A nanobody against a cyanobacterial heavy metal-responsive transcriptional regulator

The target is a heavy metal-responsive transcriptional regulator from Cyanophyceae, possibly a single domain of it: MKIGELSSKSQVPIKTIRYYEEIGLLPVPERTEGHFRLFPSETIERLLFIKRLQMLGLSLQEVKECLAVFDRGELPCAELRVKLERHIKATDLQIQELTALRQQLYDTLQNWDENPQPQANIICPNLQI

The starting nanobody, numbered sequentially along its chain, is: QVQLQESGGGLEQAGDSLRLSCAASGLFFSRYAMGWFRQAPGKEREFVAYIDSDGGITYYTNSVKGRFTISRDNAKNTVYLQMNSLKPEDTAVYYCARGKRGGYPVEPEDYDYWGQGTQVTVSS

All structures here are modeled, and every effect on binding is a prediction drawn from them rather than a measurement.

1. In the D52Y variant, predicted recognition of the target is far poorer than with the starting design. The binder's D52, in CDR2, lies against target S59 and hydrogen bonds to the backbone of target Q61. A short carboxylate suits an exposed stretch of main chain, and a tyrosine ring probably cannot make the same bond in the same space. The variant cannot be placed reliably on the target, so we have no new contacts to inspect. D52 stays.

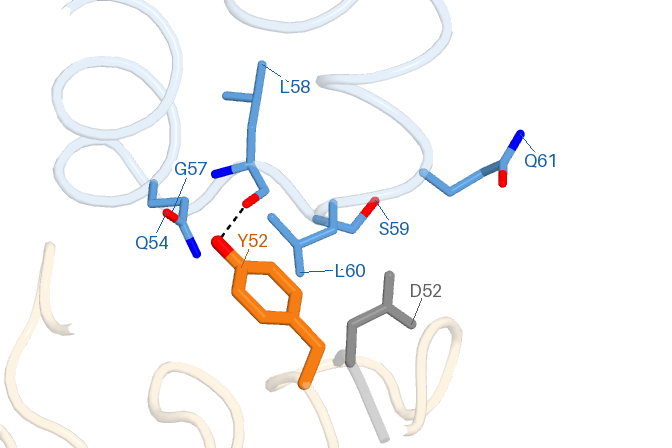
D52Y beside target G57, S59, L60 and Q61, with the old side chain in gray, the new one in orange and the target's residues in blue. Only one of the repeated predictions is pictured each time, with dashes for its possible hydrogen bonds; a bond that most other predictions lack is treated as absent in the text.

2. For the F28L/G102T variant, the interface is predicted to bind much worse. The binder's F28, in CDR1, rests on target Q94 and L98, while G102, in CDR3, hydrogen bonds through its backbone to target K51. Leucine offers less surface than phenylalanine, and threonine puts a branched side chain where the loop comes close to the target. Either could matter, but with paired edits and no trustworthy model of the complex, we cannot divide the blame. Both are dropped.

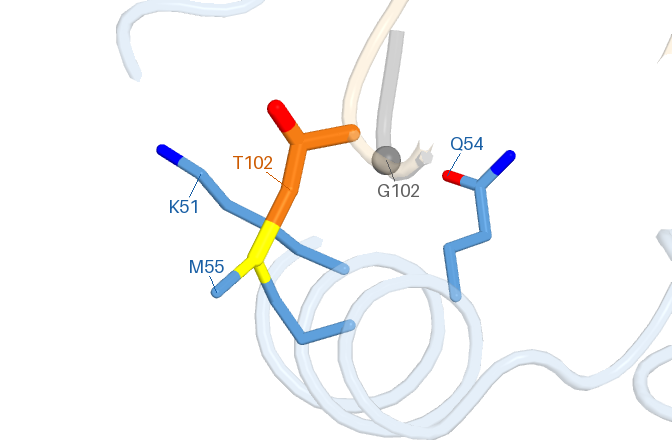
G102T with target K51, Q54 and M55.

3. I57S/Y104H is expected to weaken binding. In CDR2, the binder's I57 sits against target I23, L60 and Q61, a largely hydrophobic patch. In CDR3, Y104 covers target V12, P13 and T16. Both replacements are smaller and more polar, so a loss of buried nonpolar surface is a reasonable guess, although the variant's position on the target is too uncertain to check this. The starting design remains the running best.

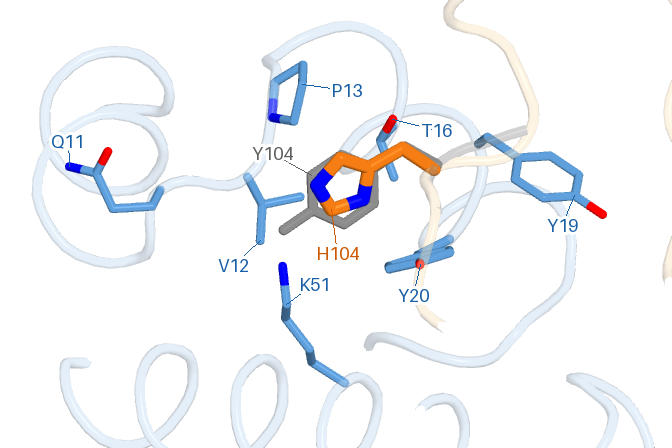
Y104H among target V12, P13, T16, Y20 and K51.

4. If you make S53Q/R101H in this binder, predicted binding goes up. The binder's S53, in CDR2, only grazes target S59, whereas the longer glutamine lies against it and hydrogen bonds to the backbone of target G57. In CDR3, H101 keeps the contacts that R101 makes with target M55 and G57. Next door, the binder's G102 gains a main-chain hydrogen bond to the backbone of target Q54. The binder's D54 loses its bond to target S59, but also escapes the like charge of target E62. The two loops seem to settle better here, though neither edit can claim that alone. This becomes the running best.

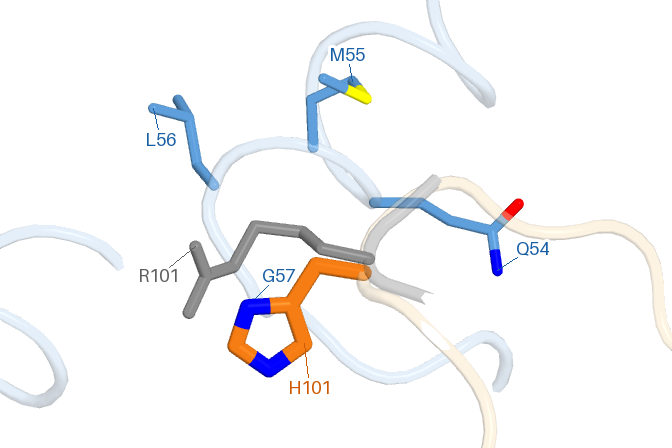
R101H next to target Q54, M55 and G57.

5. Should G102P be adopted, the target is predicted to be held more weakly. The binder's G102 uses its backbone to hydrogen bond with target K51 and Q54. Proline touches both, and target M55 too, but makes neither bond, and the binder's Y104 loses contact with K51. Proline has no amide hydrogen and restricts the main chain, so the added surface apparently cannot pay for the lost backbone interactions. Glycine is kept.

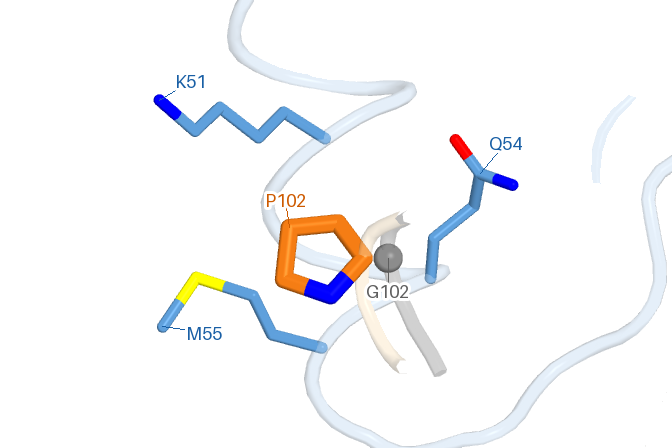
G102P facing target K51, Q54 and M55.

6. With H101A in place, the binder is predicted to underperform the running best. Its histidine lies against target M55 and G57, while alanine only brushes target Q54 and M55. The binder's Q53 also loses its hydrogen bond to the G57 backbone. Position 101 seems to need enough side chain to cover this patch, as both arginine and histidine do, and that may help steady CDR2 as well. H101 stays.

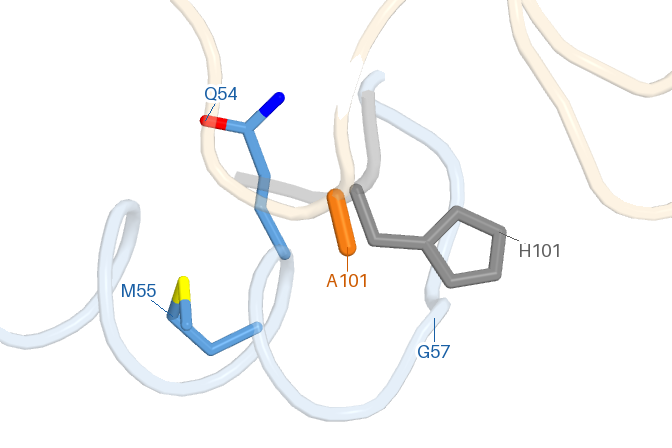
H101A with target Q54, M55 and G57.

7. In the Y50L/G102Y variant, computed recognition of the target is far poorer. The binder's Y50, in CDR2, contacts target L60, and leucine may be too short to do the same. Tyrosine at 102 brings a large ring to a spot where the binder's backbone bonds to target K51 and Q54. No dependable binding arrangement emerges. The result fits a preference for glycine at 102, but Y50L could contribute just as well. Neither edit is kept.

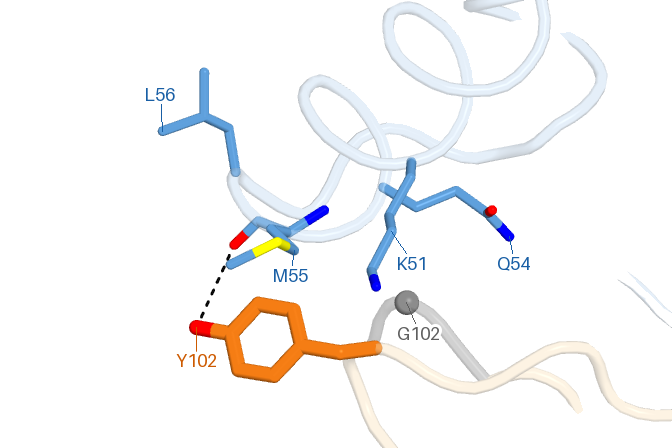
G102Y near target K51, Q54, M55 and L56.

8. For the L27R/F28T variant, the modeled interface binds better. In the running best, the binder's L27 has no consistent partner. R27 forms a salt bridge with target E97 and hydrogen bonds through its backbone to target Q94. Meanwhile T28 gives up the phenylalanine's contact with target L98 and only skims Q94, and the binder's Y104 slips off target K51. Charge pairing plausibly suits this polar stretch of helix, and an aromatic at 28 is evidently dispensable in this combination, but the edits are not separated. Both go into the running best.

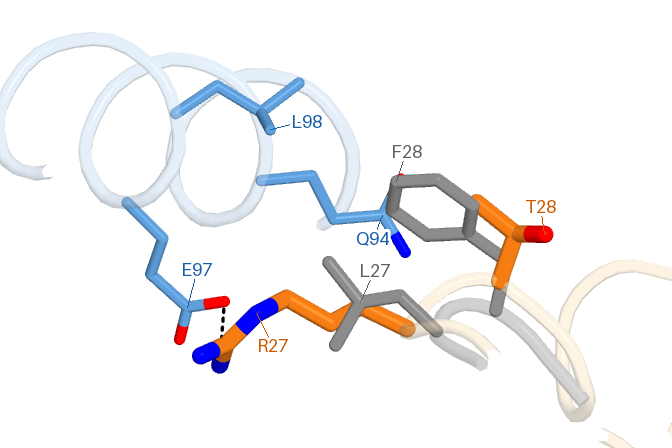
L27R/F28T alongside target Q94, E97 and L98.

9. Y59R is expected to weaken binding severely. The binder's Y59, in CDR2, leans on target Y19 and E22. Arginine keeps both contacts and adds a salt bridge to E22, so the contacts alone do not explain the loss. One possibility is that a charge is costly to shield from water beside Y19, and earns little when the binder's framework K65 already pairs with E22. The edit is dropped.

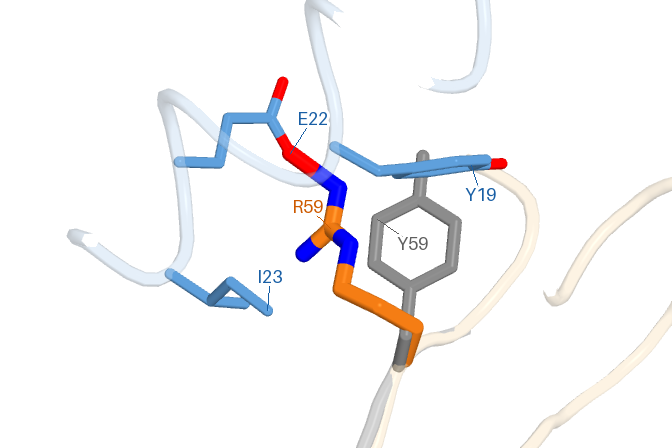
Y59R with target Y19, E22 and I23.

10. If you make Y59K, predicted binding goes down, though less steeply than with arginine. Lysine stays against target Y19 and trades the tyrosine's close fit with target E22 for a salt bridge. Both cations find the glutamate and both lose, which suggests that this binder position prefers an uncharged side chain. The running best is unchanged.

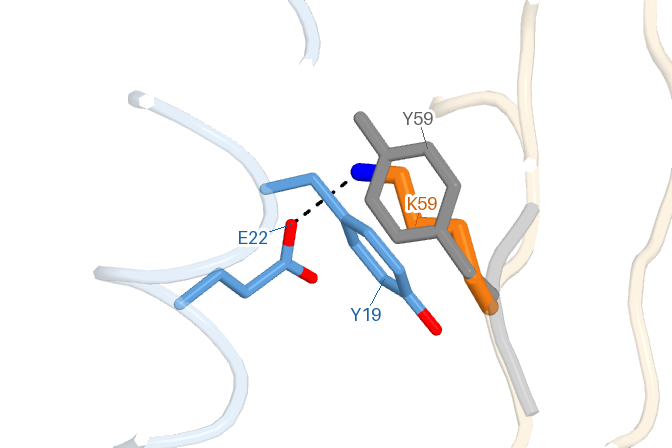
Y59K beside target Y19 and E22.

11. Should I57H be adopted, the model has the target held more weakly. Histidine keeps the isoleucine's contacts with target I23 and L60, lets go of target Q61 and adds a hydrogen bond to target Y19. The effects spread well beyond it. The binder's Y59 reaches target I23, and its D54 regains the bond to target S59 along with the unfavorable approach to E62. The binder's K65 loses its salt bridge to target E22, and G102 loses its backbone bonds to target K51 and Q54. A polar ring in this hydrophobic patch seems to shift the whole binder at a net cost, so I57 stays.

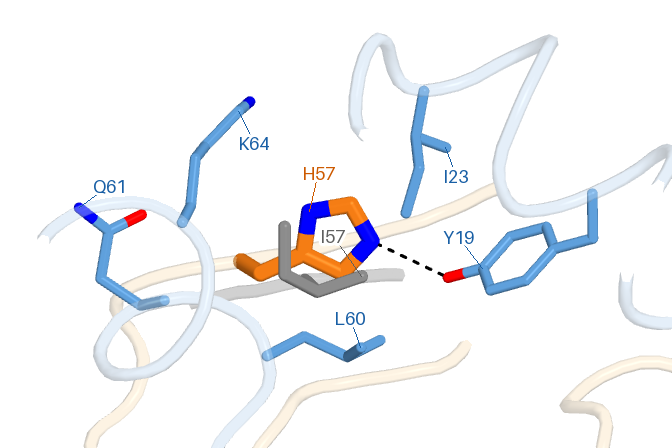
I57H among target Y19, I23, L60 and Q61.

12. With R27L/Y104G in place, the binder is predicted to fall short of the running best. Its L27 keeps the backbone bond to target Q94 and touches target L98, but cannot form the salt bridge with E97. Glycine at 104 uncovers target V12 and P13, leaving only glancing contact with T16 and Y20. CDR3 adjusts: G103 bonds through its backbone to target Q54 and V106 meets target K15, while G102 loses its bond to target K51. Losing the charge pair, the ring or both could account for the decline. Neither edit is carried forward.

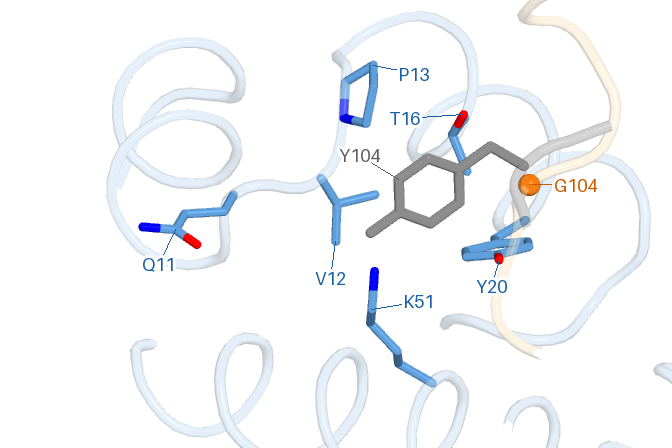
Y104G with target V12, P13, T16, Y20 and K51.

13. In the R31K/D54Y variant, predicted recognition is poorer. The binder's R31, in CDR1, hydrogen bonds to target T91 and Q94, a span that suits its broad guanidinium group. Lysine keeps the charge but reaches only T91. In CDR2, D54 is at the fringe of target S59 and Q61, and tyrosine finds no lasting partner there. The lost Q94 bond is the most visible cost, although a penalty from the exposed ring cannot be excluded. Both edits are dropped.

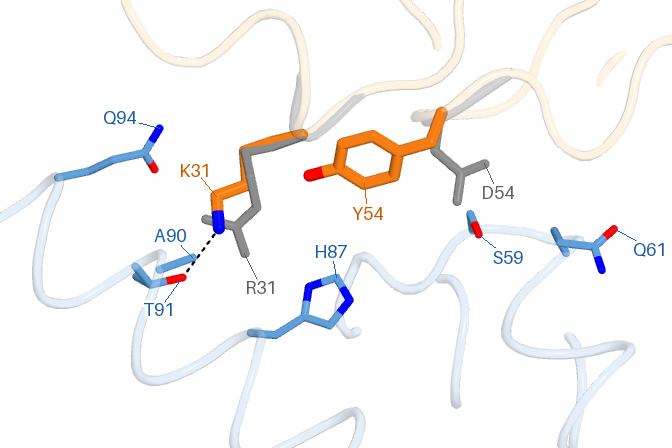
R31K/D54Y with target S59, Q61, T91 and Q94.

14. For the Y59I variant, the interface is predicted to bind better. Isoleucine keeps the tyrosine's contact with target Y19 but leaves E22 for target I23, which the binder's I57 relinquishes. The binder's framework now engages Y19, with F47 against it and Y60 hydrogen bonding to it through the backbone, while P105 in CDR3 loses touch with it. The binder's Y104 also returns to target K51. A compact hydrophobic side chain probably lets Y19 nestle closer, which also fits the poor showing of the long, charged arginine and lysine. This becomes the running best.

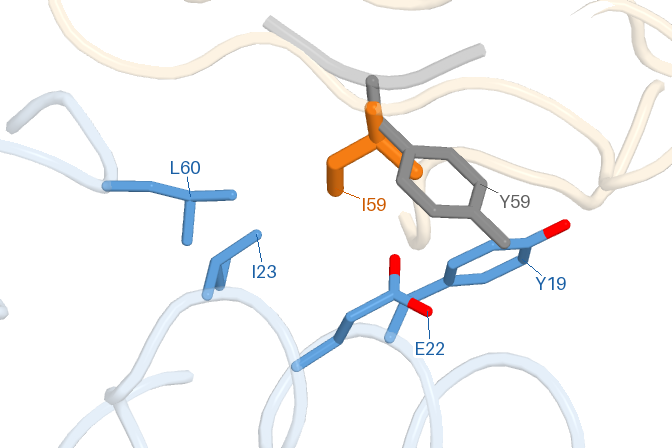
Y59I against target Y19, E22, I23 and L60.

15. Q53S/V106Q is expected to leave binding about as it is. The binder's S53 gives up the bond to the target G57 backbone and only grazes target S59. In CDR3, Q106 keeps the valine's contact with target Y19, reaches target K15 and hydrogen bonds to target T16. Elsewhere, the binder's D52 gains a bond to the target L60 backbone, and its D54 bonds to S59 while nearing E62 again. Binder Y60, P105 and E107 lose their respective links to target Y19, Y20 and P13. Gains and losses appear to cancel, and the running best stands.

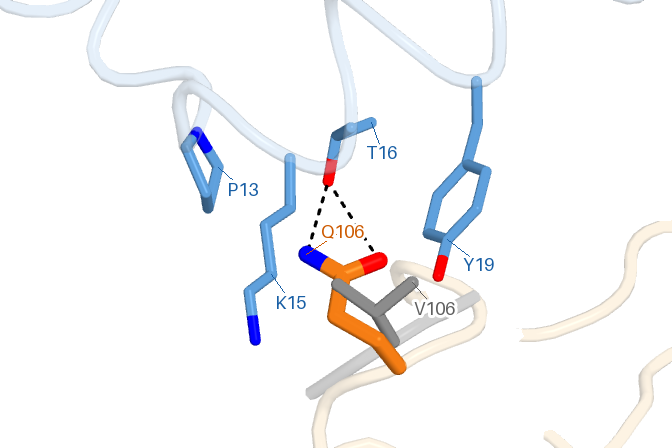
V106Q near target P13, K15, T16 and Y19.

The best design overall comes from variant 14 and carries L27R/F28T/S53Q/Y59I/R101H. It has a confidently modeled interface and is predicted to bind far better than the start.

Its sequence is: QVQLQESGGGLEQAGDSLRLSCAASGRTFSRYAMGWFRQAPGKEREFVAYIDQDGGITIYTNSVKGRFTISRDNAKNTVYLQMNSLKPEDTAVYYCARGKHGGYPVEPEDYDYWGQGTQVTVSS

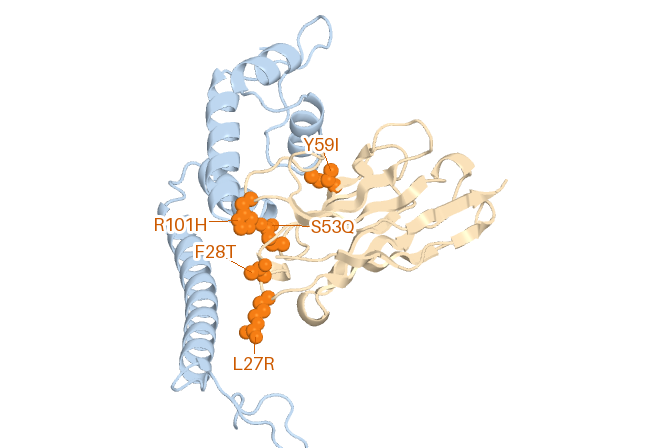
The whole final complex, with the target in pale blue, the binder in pale orange and the side chains that differ from the start as orange spheres.

Against this target, the predictions favor hydrophobic cover for Y19, I23 and L60. The binder supplies it with isoleucines at 57 and 59, supported by F47, Y50 and V106. Along the target's loop from G57 to S59 and on to Q61, they favor the binder's short D52 for its hydrogen bond to the backbone. Q53 adds another, though it can be traded away alongside V106Q. In CDR3, they favor a substantial side chain such as histidine at 101 against target M55, and glycine at 102 for backbone bonds to target K51 and Q54. The best design also keeps Y104 over target V12, P13 and T16, and places its positive charges toward the edges: R27 at target E97, R31 at target T91 and Q94, and K65 at target E22. The support for binder positions 27, 31, 50 and 104 comes only from paired edits and is less firm.

The predictions argue against a bulky ring at binder position 52, polar residues at 57, positive charge at 59, trimming 101 to alanine and replacing G102. A new salt bridge or hydrogen bond is not enough in itself here, particularly when it costs hydrophobic cover or the backbone bonds of CDR3.